The target is an iron chaperone from Terrimonas ferruginea, possibly a single domain of the full protein. The binder is a nanobody, and its site spans strands of the target, the adjoining loops and parts of nearby helices.

Target sequence: MAFTSIDAYIASCAAEHKEGLEQMRQIIRKAAPGAEEVISYAMPTFRLNDRNLIHFAANKNHIGLYPGPGVIEEFAAETTAYNGSKGSIHFPYDKALPKTLITRMVKAGIRRNEERAAKRAKK

Starting nanobody: QVQLVESGGGSVQAGGSLRLSCVASGDISKIEAIGWFRQAPGKEREGVAALLIDFDITYYADSVKGRFTVSLDNAKNTVYLQMNSLKPEDTALYYCAAGTRDSGNFDHADSFDYWGQGTQVTVSA

A model of the two together, with the target as the first chain:
């Protein structure tokens, strides 16, 4: 089943996970005030400049954040305490979200997104 | 504007492996997603796997999870589909597709704007 909004997505999640998911959404929203909230590839997504900026998802035991592999690499030294992959970082539900770190990662994503938009405008 | 050329298809015995390649050319800077689709005789085209390039996010159809892997070689503008533990039901014409829109699920063909010619995969019992 495909969701049409981040509200609907979070509403479908386990009650004990909703607060963390809403906190993640709000951190990203505050860091990226011009971004549009959508569902893309069945995940909560923020878009900027007609492109995906960042995704997050409710996984079984953690909130997954997908800021792009370039952002993951940029913050590798600061994220050693977290599990993840080349394109993802995992935040356990039972621990507080690191607001400042996530904000900095979102802003790094914005910089990369704006660079791509500038390249497309040049043609 | 964007051209996609598949290769790597062929015939293999059940349990075998194949690696499909999809080489992209043209105005490739606008591609946001690459998907693999397949169409078996008498069936509708179905999504197999997809990759969101900028985020290294992958999706797989349930029927291929754990057996198929999609990957990207940016230097060669090539997307691969590694197919392991192949079964006779994997027999199909496999298509590479590219999308410049981020609007749909990987199994919806209308989310993809450019299509390759297809490469045949045949798996014998």

Residues are numbered sequentially along each chain, not by an antibody scheme. At the start, the nanobody's Ala33, Leu52 and Tyr59 gather around target Tyr41, its Phe55 and Ile57 lie against the patch around target His55, and its Asp54 pairs with target Arg116. All structures and outcomes here are computed predictions about the interface, not measurements. Each design is made from and compared with the parent sequence, meaning the best one so far, and every replacement is in the nanobody.

## Design 1: positions 33 and 57

How does the design with Ala33 to Thr and Ile57 to Val fare against the parent sequence?

Result: It is predicted to fare far worse. In the parent, Ala33 in CDR1 touches target Tyr41, and Ile57 in CDR2 rests against target Met43, His55 and Tyr66. Threonine adds a polar branch and valine shortens a hydrophobic side chain. Either could matter, but the variant cannot be placed reliably on the target.

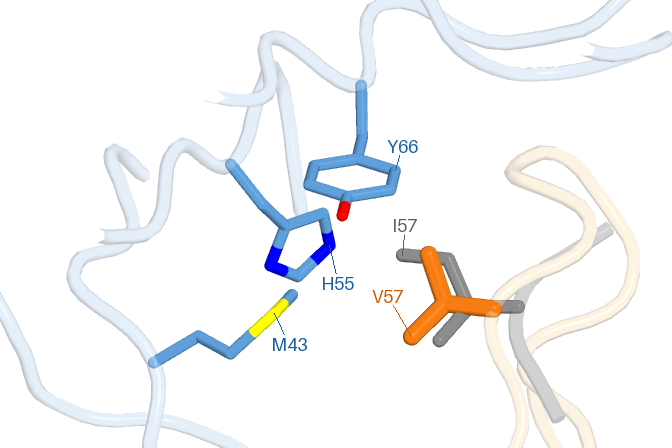
Ile57 to Val beside target Met43, His55 and Tyr66, with the old side chain gray, the new one orange and target residues blue. Throughout, dashed lines are the polar contacts of just the one model drawn; the text follows the consensus of the predictions, so the two can differ.

## Design 2: positions 56 and 105

Briefly, what do Asp56 to Glu and Asn105 to Tyr do to binding?

Result: They impair predicted binding. Asp56 lies against target Pro69, while Asn105 in CDR3 only grazes target Ala2 and Ala42. Both side chains grow, but their new contacts are uncertain and their effects cannot be separated.

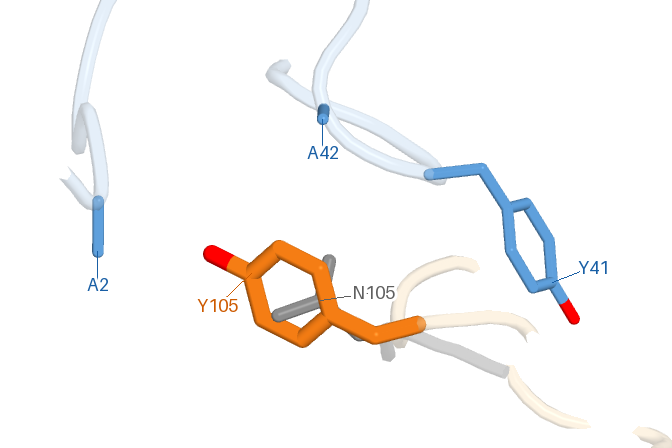
Asn105 to Tyr, with target Ala2, Tyr41 and Ala42.

## Design 3: positions 59 and 104

Are Tyr59 to Ala and Gly104 to Arg likely to harm binding?

Result: Yes, they are predicted to be harmful. Tyr59 leans on target Tyr41 and hydrogen-bonds to its backbone, whereas Gly104 hardly reaches that residue. Alanine has neither ring nor hydroxyl, a plausible cost, though no dependable model shows what the arginine does.

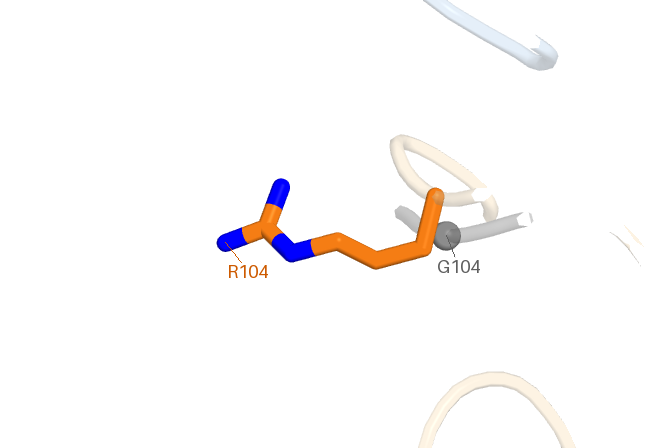
Gly104 to Arg, with no target residue near enough to be drawn.

## Design 4: positions 52 and 59

How does the design with Leu52 to Val and Tyr59 to Val compare with the parent sequence?

Result: It fares worse in the prediction. Both original residues press against target Tyr41. The shorter valines may leave that ring less covered, although their placement is uncertain.

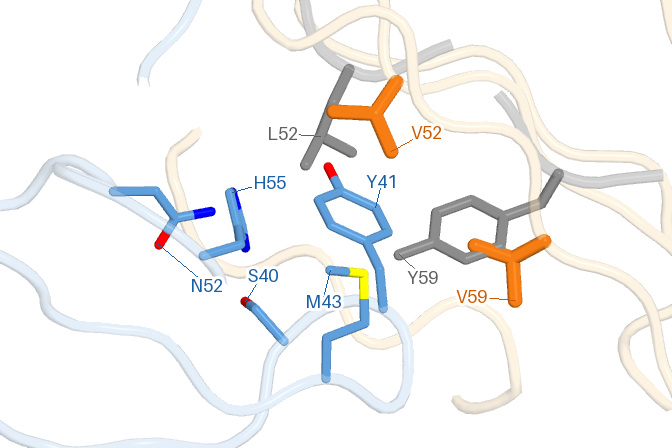
Leu52 to Val and Tyr59 to Val, with target Ser40, Tyr41, Met43, Asn52 and His55.

## Design 5: positions 104 and 105

In short, how do Gly104 to Lys and Asn105 to Tyr affect binding?

Result: They improve predicted binding, and both are carried forward. Where the old residues only brushed the target, Lys104 makes a backbone-to-backbone hydrogen bond with target Ala42, and Tyr105 rests on target Ala2. The nanobody also gains backbone hydrogen bonds from Ile31 to target Arg51 and from Ser103 to target Tyr41.

CDR3 appears to settle closer, with the lysine engaging through its main chain. Tyr105 also appears in design 2, which casts suspicion on Glu56 there without proving it responsible.

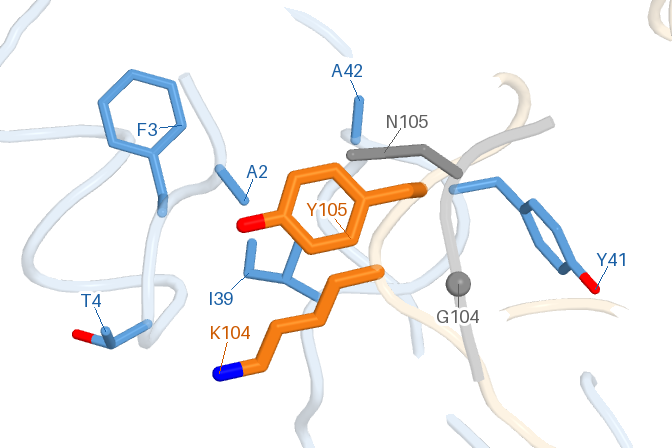
Gly104 to Lys and Asn105 to Tyr, with target residues including Ala2, Tyr41 and Ala42.

## Design 6: positions 32 and 54

Is binding likely to suffer from Glu32 to Trp and Asp54 to Gln?

Result: Yes, the predicted harm is large. Glu32 forms a salt bridge with target Arg47 and lies against Arg51, while Asp54 bridges to target Arg51 and Arg116. The variant has no trustworthy placement, but removing negative charge from this arginine-rich surface is a likely cause.

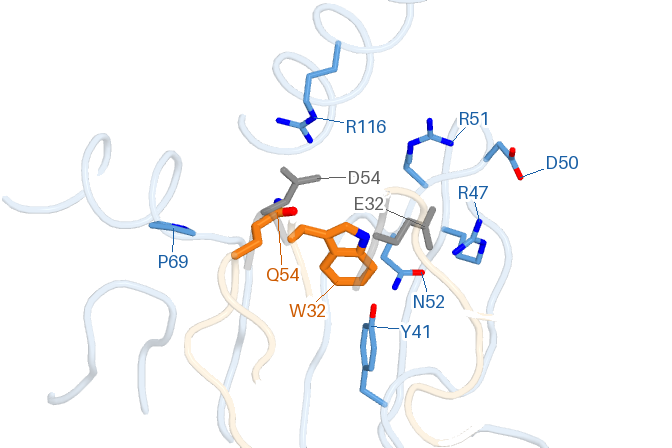
Glu32 to Trp and Asp54 to Gln, with target residues including Arg47, Arg51 and Arg116.

## Design 7: positions 103, 104, 105 and 111

How does a design with Ser103 to Ala, Lys104 to Glu, Tyr105 to Asp and Ser111 to Ala fare?

Result: It is predicted to fare far worse than the parent sequence. Ser103 and Lys104 bond to the backbone of target Tyr41 and Ala42, Tyr105 covers target Ala2, and Ser111 skims target Tyr41. Adjacent acids may suit this uncharged patch poorly, but the new arrangement is unresolved and no replacement is isolated.

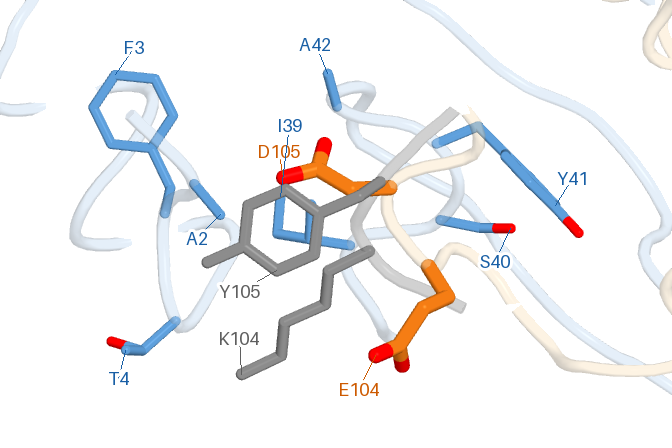
Lys104 to Glu and Tyr105 to Asp, laid onto the earlier design's pose near target Ala2, Tyr41 and Ala42.

## Design 8: position 29

Briefly, what does Ser29 to Asp do to binding?

Result: It improves modelled binding and joins the parent sequence. This CDR1 position keeps its backbone hydrogen bond to target Arg51 and adds a salt bridge to target Lys123, suggesting that another acid suits this basic region.

Elsewhere, Asp56 gains a salt bridge with target Lys86, and Glu32 a hydrogen bond to the backbone of target Asn52. In exchange, Asp102 loses its salt bridge with target Arg47, and packing is lost between Asp54 and target Arg116 and between Ile57 and target His55. The benefit may reflect this wider adjustment.

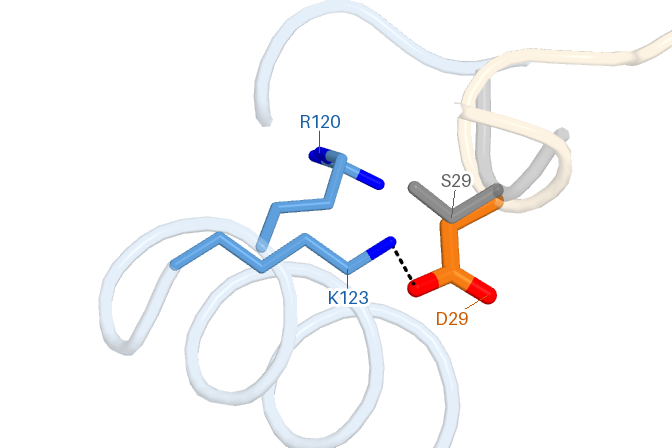
Ser29 to Asp, with target Arg120 and Lys123.

## Design 9: positions 29 and 57

Are Asp29 to Glu and Ile57 to Thr likely to harm binding?

Result: Yes, they are predicted to be very harmful. Glutamate retains the charge that pairs with target Lys123 but holds it farther out. Threonine puts a hydroxyl where isoleucine offers a nonpolar surface to target Tyr66. Without a reliable structure, either could be responsible.

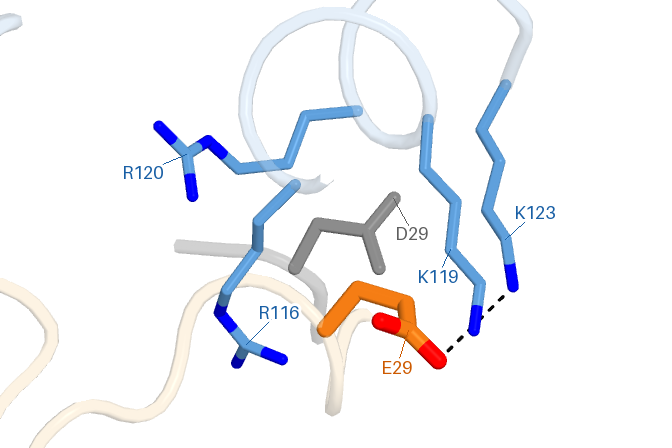
Asp29 to Glu, with target Arg116, Lys119, Arg120 and Lys123.

## Design 10: positions 54, 56, 102 and 105

How does the nanobody fare with Asp54 to Asn, Asp56 to Pro, Asp102 to Thr and Tyr105 to Phe?

Result: It is computed to fare far worse than the parent sequence. Asp54 pairs with target Arg51 and Arg116, Asp56 pairs with target Lys86, and Asp102 touches target Arg47. All these charges disappear, as does the hydroxyl on the ring beside target Ala2, and proline may distort CDR2. Lost charge pairing is a reasonable inference, though the new contacts are unknown.

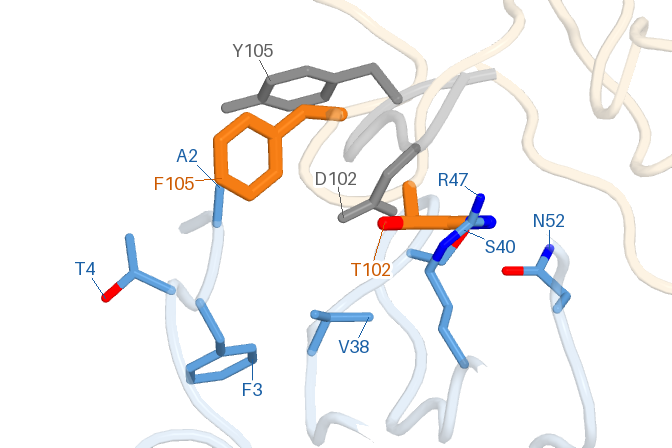
Asp102 to Thr and Tyr105 to Phe, with target residues including Ala2, Ser40, Arg47 and Asn52.

## Design 11: position 103

In short, how does Ser103 to Ala affect binding?

Result: It has essentially no predicted effect, and the parent sequence stays. Like serine, alanine touches target Tyr41 and hydrogen-bonds through its backbone to target Ser40 and Tyr41. Asp102 also regains its salt bridge with target Arg47. The serine hydroxyl seems dispensable, since the main chain makes the bonds.

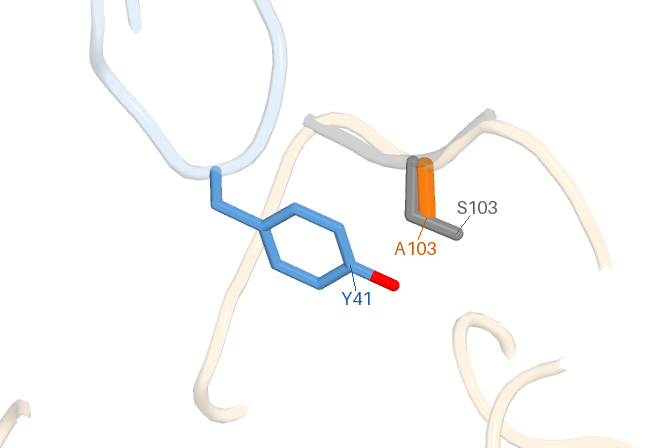
Ser103 to Ala, with target Tyr41.

## Design 12: position 105

Is Tyr105 to Asp likely to harm binding?

Result: Yes, the predicted loss is large. Tyrosine sits against target Ala2, whereas aspartate makes only glancing contact with target Ala2, Tyr41 and Ala42. Hydrogen bonds from Glu32 to target Asn52 and from Ser103 to target Ser40 vanish, although Ile57 regains target His55.

This patch apparently prefers a broad ring to a small charged group. The same replacement could be enough to explain design 7.

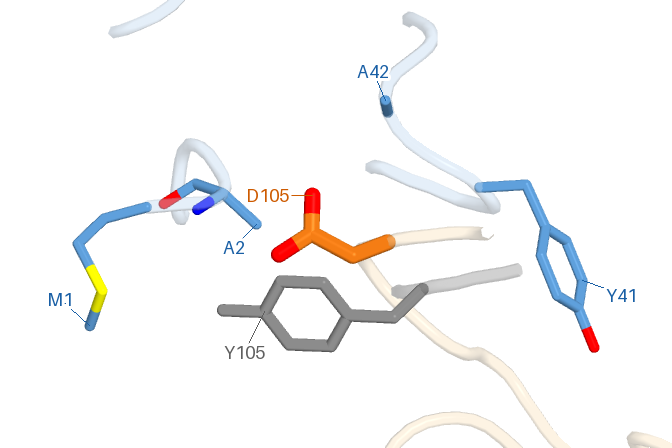
Tyr105 to Asp, with target Met1, Ala2, Tyr41 and Ala42.

## Design 13: positions 53, 103, 109 and 113

How does a design with Ile53 to Val, Ser103 to Ala, Ala109 to Val and Asp113 to Asn fare?

Result: It is predicted to fare better than the parent sequence, and all four replacements are kept. Val53 just reaches target Arg51, where isoleucine had no lasting contact. Ala103 keeps its packing and backbone bond with target Tyr41, but not the bond to target Ser40. Positions 109 and 113 make no consistent contact before or after. The contacts do not explain the gain.

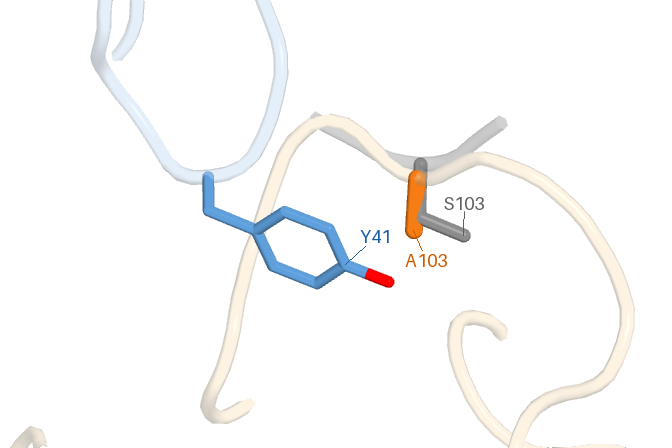
Ser103 to Ala, shown beside target Tyr41.

## Design 14: positions 30 and 33

Briefly, what do Lys30 to Arg and Ala33 to Val do to binding?

Result: They improve predicted binding, and both are carried forward. Position 30 only grazes target Arg51 with either residue. Val33, like alanine, lies against target Tyr41 and may fill the space more fully. Similarly shaped but polar threonine is part of the much poorer design 1, hinting at a nonpolar preference, though neither design changes position 33 alone.

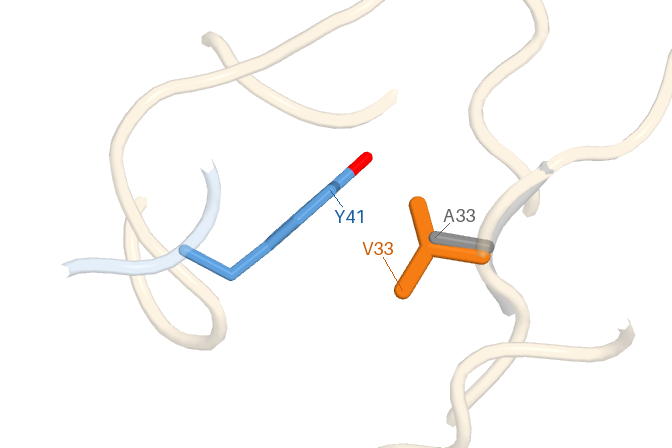
Ala33 to Val, with target Tyr41.

## Design 15: positions 55, 102, 104 and 106

Is binding likely to suffer from Phe55 to Trp, Asp102 to Arg, Lys104 to Phe and Phe106 to Leu?

Result: Yes, it is predicted to suffer greatly. Phe55 nestles among target Asn52, Leu53, His55 and Pro67, where tryptophan may be too large. Asp102 hydrogen-bonds to target Ser40 and Asn52 and pairs with target Arg47, which an arginine could repel. Lys104 touches target Ala2 and bonds to the backbone of target Tyr41 and Ala42, while Phe106 leans on that tyrosine. The variant's placement is too uncertain to single out a cause.

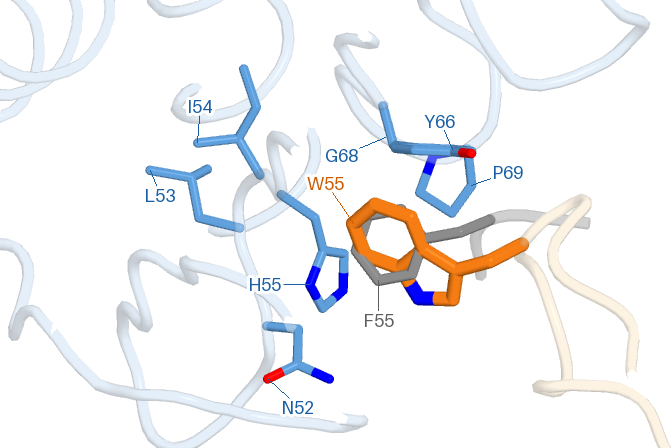
Phe55 to Trp, with target residues including Asn52, Leu53, His55 and Tyr66.

## Design 16: positions 57 and 105

How does the design with Ile57 to Thr and Tyr105 to Phe compare with the parent sequence?

Result: It fares far worse in the prediction. Ile57 rests on target Tyr66, while Tyr105 covers target Met1 and Ala2 and hydrogen-bonds to the Ala2 backbone. Threonine offers less nonpolar surface, and phenylalanine lacks the hydroxyl for that bond. Each also appears in another much poorer design, but neither is tested alone, and this complex cannot be modelled with confidence.

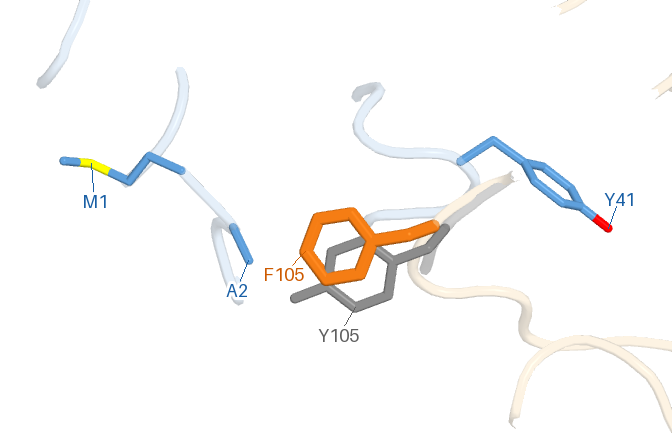
Tyr105 to Phe, with target Met1, Ala2 and Tyr41.

## What does this target want from a binder?

The best sequence is design 14, predicted to bind far better than the start, with a confidently modelled interface. It carries Asp29, Arg30, Val33, Val53, Ala103, Lys104, Tyr105, Val109 and Asn113.

Best sequence: QVQLVESGGGSVQAGGSLRLSCVASGDIDRIEVIGWFRQAPGKEREGVAALLVDFDITYYADSVKGRFTVSLDNAKNTVYLQMNSLKPEDTALYYCAAGTRDAKYFDHVDSFNYWGQGTQVTVSA

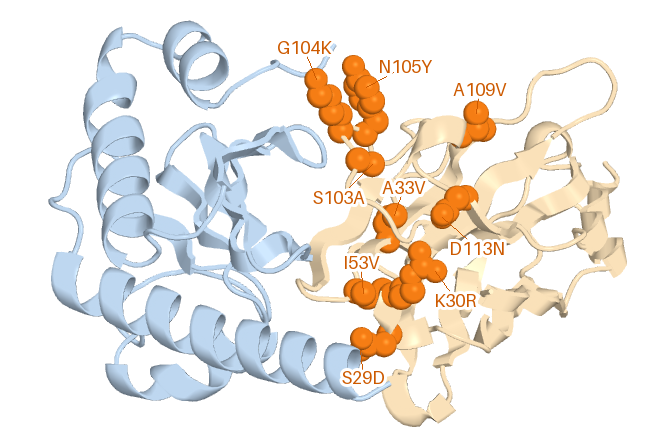
The whole final complex, with the target pale blue, the nanobody pale orange and side chains that differ from the start as orange spheres.

The predictions favor nonpolar and aromatic side chains around target Tyr41, supplied by the nanobody's Val33, Leu52 and Phe106, with its Phe55 and Ile57 covering the patch around target His55 and Tyr66. They favor acids at nanobody positions 32, 54 and 102, facing target Arg47, Arg51 and Arg116. Aspartate at 29 helps on its own, though only its backbone bond persists in the best design. In CDR3, positions 103 and 104 pair with the target's backbone, with serine or alanine serving at 103, and Tyr105 covers the target's N-terminus.

The clearest thing to avoid is aspartate at 105. On the weaker evidence of combined replacements, the predictions also disfavor neutralizing or reversing the nanobody's interface acids, shrinking its Leu52, Ile57 or Tyr59, and removing the hydroxyl of its Tyr105.